The target was the Cu(I)-responsive transcriptional regulator from Pseudomonadota.

Target sequence: MNISEAAKLSGLSAKQIRDYEKLGLLKPAQRSFSGYRHYEEKDIERLHFIRHSRDVGFSLQQIAQLLALQDDPARNSREVKALTTQHIATLKQQIKQLEKMVSELQRWHNACQGNDSPECPILNGLNRERNGCGCD

Starting nanobody (VHH) sequence, numbered sequentially along the chain: EVQLLESGGGEVQPGGSLRLSCAASGFTISDYSMSWYRQAPGKQREWVSVIFVHGTINYAESVKGRFTISRDNAKNTLYLQMSSLRAEDTAVYYCAKFGWEGYIFKIYWGQGTLVTVKP

Computed backbone of the complex, before any changes:
Amino acid sequence: MNISEAAKLSGLSAKQIRDYEKLGLLKPAQRSFSGYRHYEEKDIERLHFIRHSRDVGFSLQQIAQLLALQDDPARNSREVKALTTQHIATLKQQIKQLEKMVSELQRWHNACQGNDSPECPILNGLNRERNGCGCD
Amino acid sequence: EVQLLESGGGEVQPGGSLRLSCAASGFTISDYSMSWYRQAPGKQREWVSVIFVHGTINYAESVKGRFTISRDNAKNTLYLQMSSLRAEDTAVYYCAKFGWEGYIFKIYWGQGTLVTVKP
């Protein structure tokens, strides 16, 4: 199948498919007799794996590790679990950062009177240069 | 015949520095994503750093700010500059290349070089 069909079947854009090929995360496409990229069912399975891994927030290097583990018949579930444990810790840290952002905005929001005054604690907070450096 | 040969390991005091080298042969290093991994005794091999083909660089959180990955395309060599070394950095360090064998994705490994950080 061509790249347009592969994009439709995988739920990725043609640009995303080419980018994964350039990063080495997708096997370089075989060329048809006419010189166009040709994709097989195995390629579509790889694209689904990549897309699902991105959907749960895995980084590109983690996807490379997952691909190698998927294809390694000598793998054990401990190796895959170790990757997942590390990723969950990363996601929990991101949750903490988002909670911090909400807390900052809530504090400025609560300080704003919501009147006709040009006085704005929200804009004052956004204008501080110490972004992320203890302004909560 | 992909070959990866690591060197530059050794013993170092806590807080010290080392530079690891990985001489590549059988392929052009700039055409592939290259990585460092490490394995402490009795533990699983863990990822340390990657430089992707287009130059994107990522580090494991445990080494961010202390380790720097780079490559010298003229020498076909990958480097890992390690600083502020700690006892937990003691491991065999492996150079790795991402690659395909048919439809099988593999990470190709070097032989490893031992780094020992004295307690």

All structures, and every verdict on how a replacement affected binding, came from computation rather than measurement.

The first candidate carried W100I in the binder's CDR3. W100 had hydrogen-bonded to the backbone of target G24 and rested against L25, L26, K27 and R46. Predicted binding was greatly reduced, and the starting design remained the current lead. The variant could not be placed on the target with confidence. Isoleucine is hydrophobic, but it lacks tryptophan's broad ring and NH donor, which this target loop probably needed.

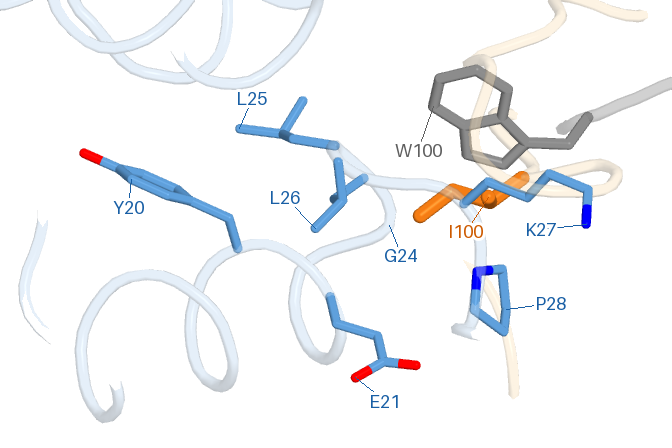
W100I laid onto the earlier design's pose, with the old side chain in gray, the new one in orange and target residues, including G24, L25, L26 and K27, in blue. Throughout, dashed lines are the polar contacts of just the one model drawn; only those that persist from model to model count as bonds in the text.

In CDR2, H54D replaced a histidine that had touched target L23. This was predicted to strengthen binding, and the candidate became the current lead. D54 lay against target K22 and L23 and made a backbone-to-backbone hydrogen bond with K22. Binder V53 gained contact and a similar bond with L23, while framework Y37 gained a hydrogen bond to target Q61. The short, acidic side chain may have let CDR2 settle closer to this lysine-bearing helix end, although no salt bridge was modelled.

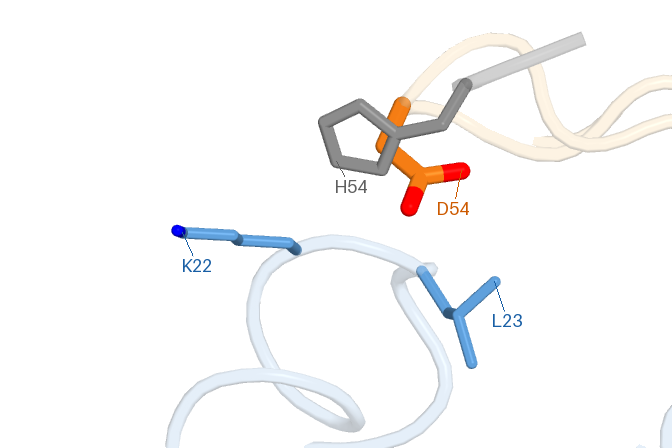
H54D with target K22 and L23.

D54K then put a positive charge in place of the aspartate that had sat against target K22 and L23. The replacement was predicted to destabilize the complex severely, so D54 stayed. No reliable binding arrangement emerged. Repulsion from K22 was a plausible cause, as was the difficulty of fitting a longer side chain there.

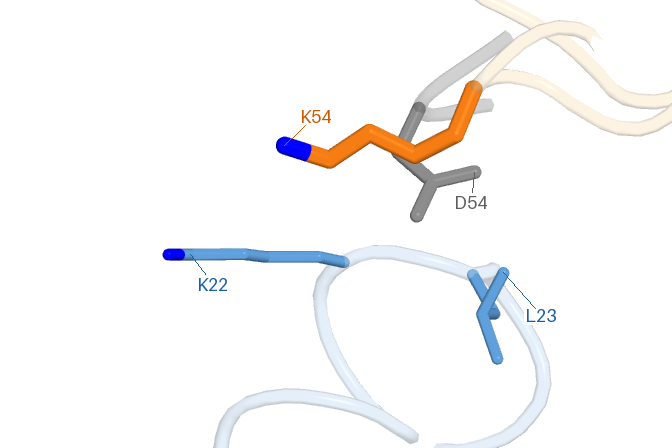
D54K with target K22 and L23.

The next candidate made T56V, at a CDR2 threonine in contact with target L23. Predicted binding was sharply reduced, and the current lead kept T56. V56 had no persistent contact with the target. Binder V53 also lost its contact and backbone bond with L23, and Y37 lost its hydrogen bond to target Q61. Since valine is close to threonine in shape, the hydroxyl may have helped hold CDR2 in position.

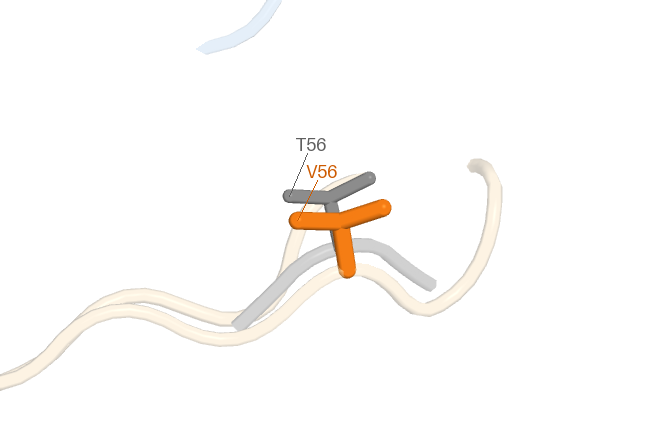
T56V, with the old binder laid onto the new pose and no target residue near enough to be drawn.

N58L changed a CDR2 asparagine that had made no lasting contact with the target. It was predicted to improve binding and joined H54D in the current lead. L58 only grazed target L60 and Q61, while binder F52 gained contact with target L25. Leucine may have extended the nonpolar surface around F52, though its own light contacts hardly explained the gain.

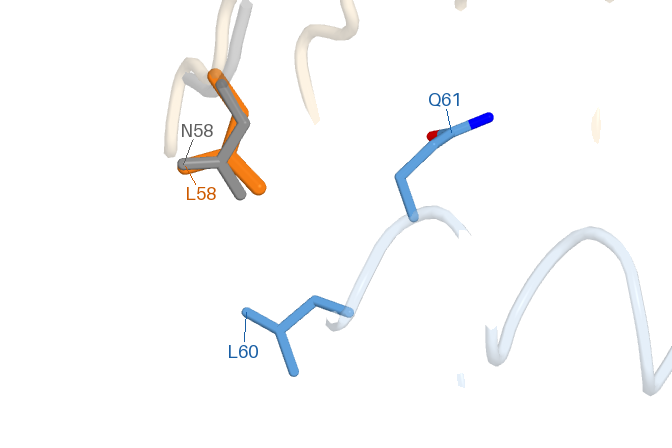
N58L with target L60 and Q61.

Also in CDR2, V50S exchanged a valine that had leaned on target Q61 for a small polar residue. Predicted binding was essentially unchanged, and V50 was retained. S50 formed a hydrogen bond to Q61. Glutamine offers both a short hydrocarbon stretch and a polar tip, so one kind of contact apparently made up for the other.

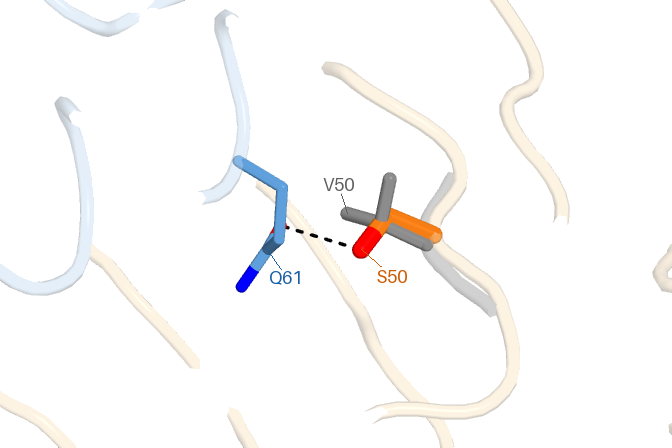
V50S with target Q61.

Y103R altered a CDR3 tyrosine that had lain against target K27 and K42, hydrogen-bonded to E40 and bonded through its backbone to R46. The replacement was predicted to leave binding about the same and was not carried forward. R103 kept the backbone bond and formed a salt bridge with E40, but its charge sat near the like charge of K27. Binder F52 also lost contact with target L25. Attraction and repulsion probably offset each other on this patch of mixed charge.

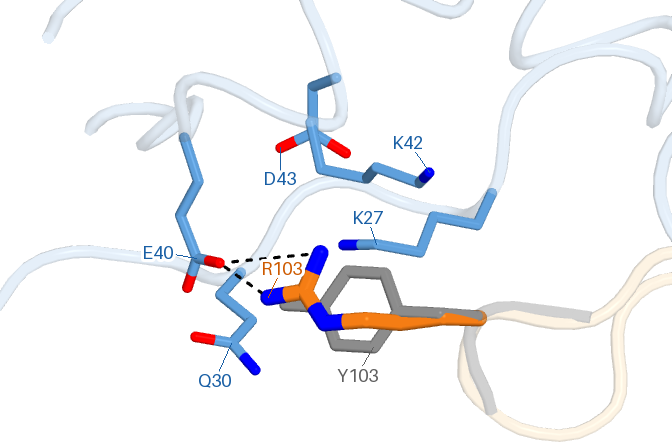
Y103R with target K27, Q30, E40, K42 and D43.

Further along CDR3, F105L replaced a ring that had contacted target L25, A64, L67 and A68, at a position whose backbone bonded to D71. This was predicted to weaken binding greatly, and F105 stayed. L105 reached only A64 and L67, and the D71 bond was gone. In CDR2, F52 lost target L25, and V53 lost both its backbone bond to L23 and its contact with G24. A new contact between binder Q44 and target R78 did not compensate. Leucine probably filled this nonpolar patch too poorly to keep the binder seated as before.

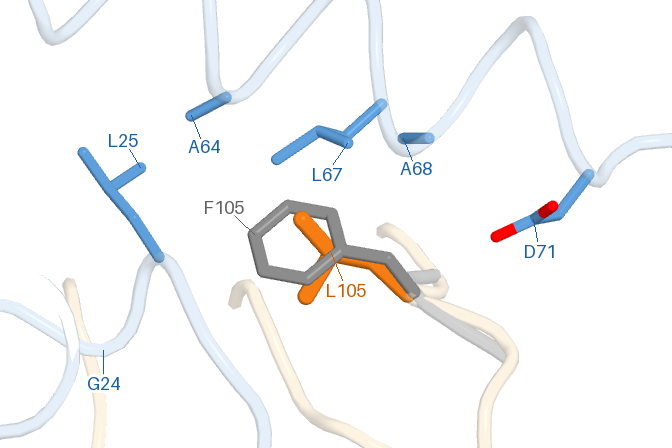
F105L with target G24, L25, A64, L67, A68 and D71.

W100Q placed an amide where tryptophan had bonded to the backbone of target G24 and covered L25, L26, K27 and R46. It was predicted to impair binding severely, and the current lead stood. The modelled complex was too uncertain to assign contacts. Glutamine can donate a hydrogen bond, so the result suggested that a donor without the large ring was insufficient.

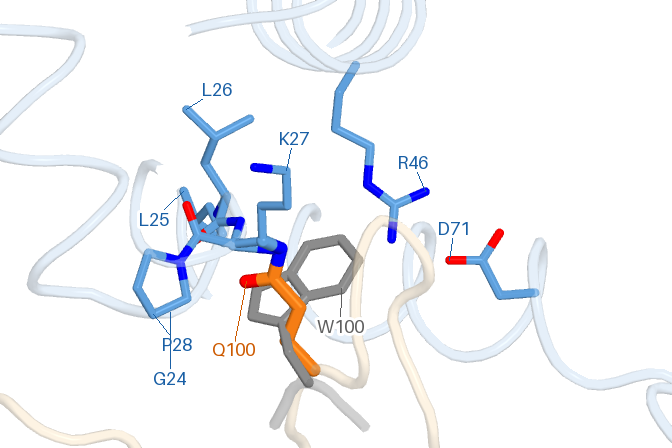
W100Q with target residues including G24, L25, L26, K27 and R46.

I107A shortened a CDR3 side chain that had rested on target A68. The replacement was predicted to stabilize the complex, and it entered the current lead alongside H54D and N58L. A107 only brushed A68, but binder F98 now reached that residue. Binder S33 lost its hydrogen bond to the backbone of target L23. Removing the branched side chain may have given the F98 ring room to lie along the target helix.

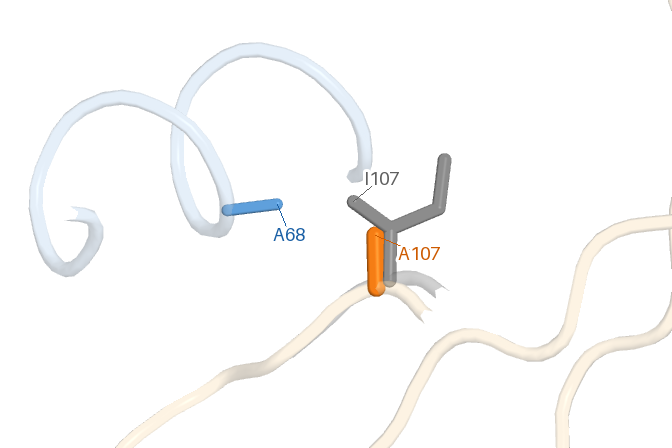
I107A with target A68.

The following candidate carried W100E. In the current lead, W100 hydrogen-bonded to the backbones of target G24 and L25 and still lay across L25, L26, K27 and R46. Predicted binding was reduced by a wide margin, so tryptophan was kept. E100 formed a salt bridge with R46, touched K27 and bonded to its backbone, but no longer engaged G24, L25 or L26. Binder F52 lost target L25, and binder I104 lost target D71. As with isoleucine and glutamine, the likely deficit was the indole's broad fit against the loop, which a charge pair did not replace.

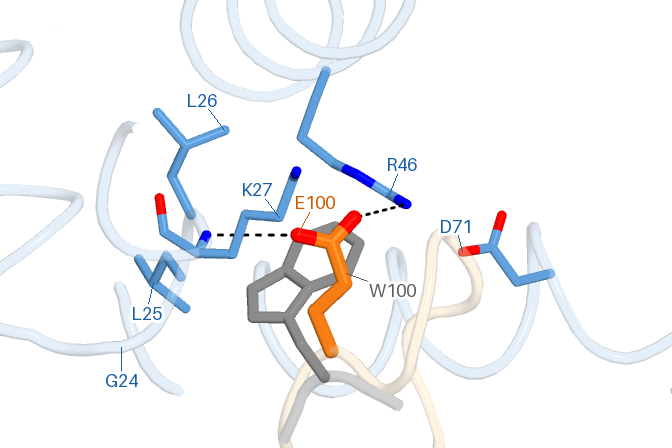
W100E with target G24, L25, L26, K27, R46 and D71.

V53I enlarged a CDR2 valine that had touched target L23 and G24 and shared a backbone hydrogen bond with L23. It was predicted to make little difference to binding, and V53 remained. I53 preserved all those interactions, although binder W100 lost its bond to the backbone of target L25. The extra carbon seemed to find nothing useful to contact.

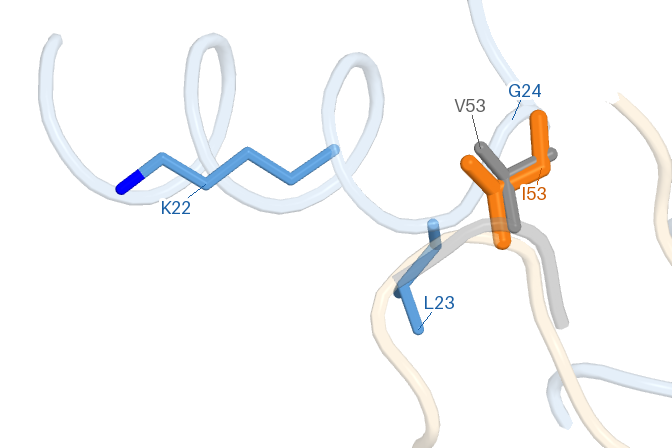
V53I with target K22, L23 and G24.

With Y103W, a larger ring replaced the tyrosine, which at this stage contacted target K27 and K42 and bonded through its backbone to R46. Predicted binding was about unchanged, and the current lead kept Y103. W103 held those interactions and also reached target E40 and D43, while binder I104 lost contact with target D71. Extra ring surface probably offered little among these charged residues. Tyrosine, arginine and tryptophan all kept the backbone bond, which may have mattered more than the side chain.

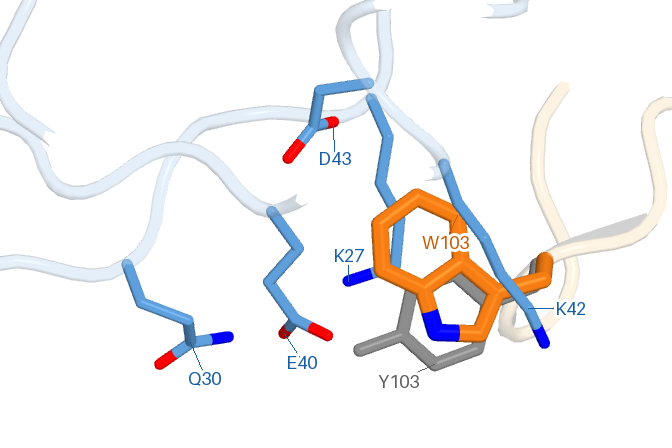
Y103W with target K27, Q30, E40, K42 and D43.

V53Q introduced a polar side chain where valine had met target L23 and G24. The replacement was predicted neither to strengthen nor to weaken binding appreciably, and it was not adopted. Q53 kept the backbone bond with L23 and the contact with G24, but no longer nestled against L23. Binder W100 again lost its bond to target L25. Together with V53I, this suggested that the position worked mainly through its backbone.

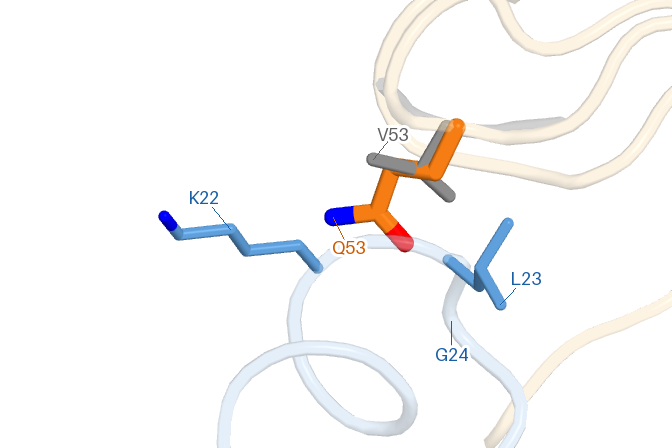
V53Q with target K22, L23 and G24.

In CDR1, S33I replaced a serine that had been without a stable target contact since I107A. Predicted binding was improved, and this candidate became the current lead. I33 settled against target G24 and L25, while binder I104 lost contact with target D71. The gain probably came from trading an idle hydroxyl for nonpolar bulk against the loop that W100 also held.

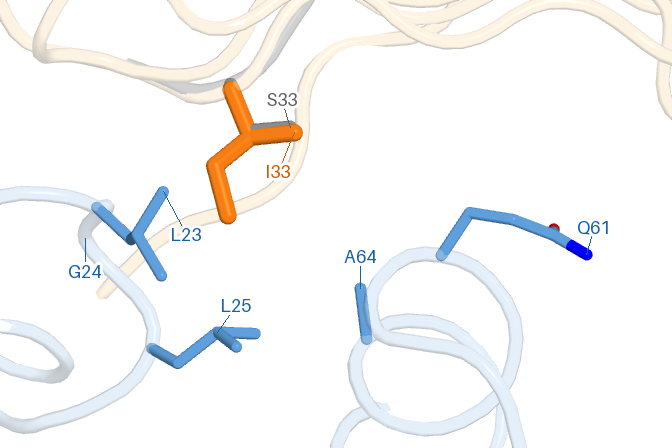
S33I with target L23, G24, L25, Q61 and A64.

The best design overall combined S33I, H54D, N58L and I107A. Its predicted binding was greatly improved over that of the starting design, and its interface was modelled with confidence.

Final sequence: EVQLLESGGGEVQPGGSLRLSCAASGFTISDYIMSWYRQAPGKQREWVSVIFVDGTILYAESVKGRFTISRDNAKNTLYLQMSSLRAEDTAVYYCAKFGWEGYIFKAYWGQGTLVTVKP

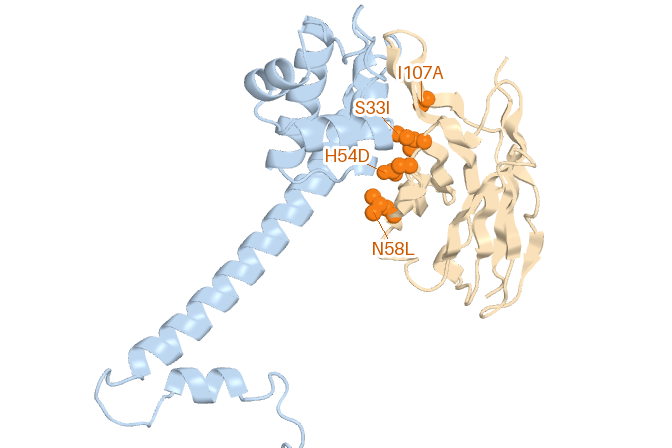
The whole final complex, with the target in pale blue, the binder in pale orange and the side chains that differ from the start as orange spheres.

Taken together, the predictions favored a binder anchored by aromatic residues in CDR3: tryptophan at 100 across the target's G24 to K27 loop and R46, and phenylalanine at 105 on the helix bearing A64, L67 and A68. Binder F98 shared that helix, with alanine preferred to isoleucine at 107. Around target K22 to L25, the predictions favored aspartate at binder position 54, threonine at 56 and isoleucine at 33, while leucine was preferred at 58 near target L60. Binder F52 and framework Y37 and W47 also lined the interface but were never varied.

Binder positions 50, 53 and 103 tolerated the replacements tried, with 53 and 103 keeping their backbone hydrogen bonds in each case. The changes to avoid, by these predictions, were removing the ring at 100 or 105, placing lysine at 54 beside target K22, and losing the hydroxyl at 56. A new salt bridge or hydrogen bond was not in itself enough to improve predicted binding.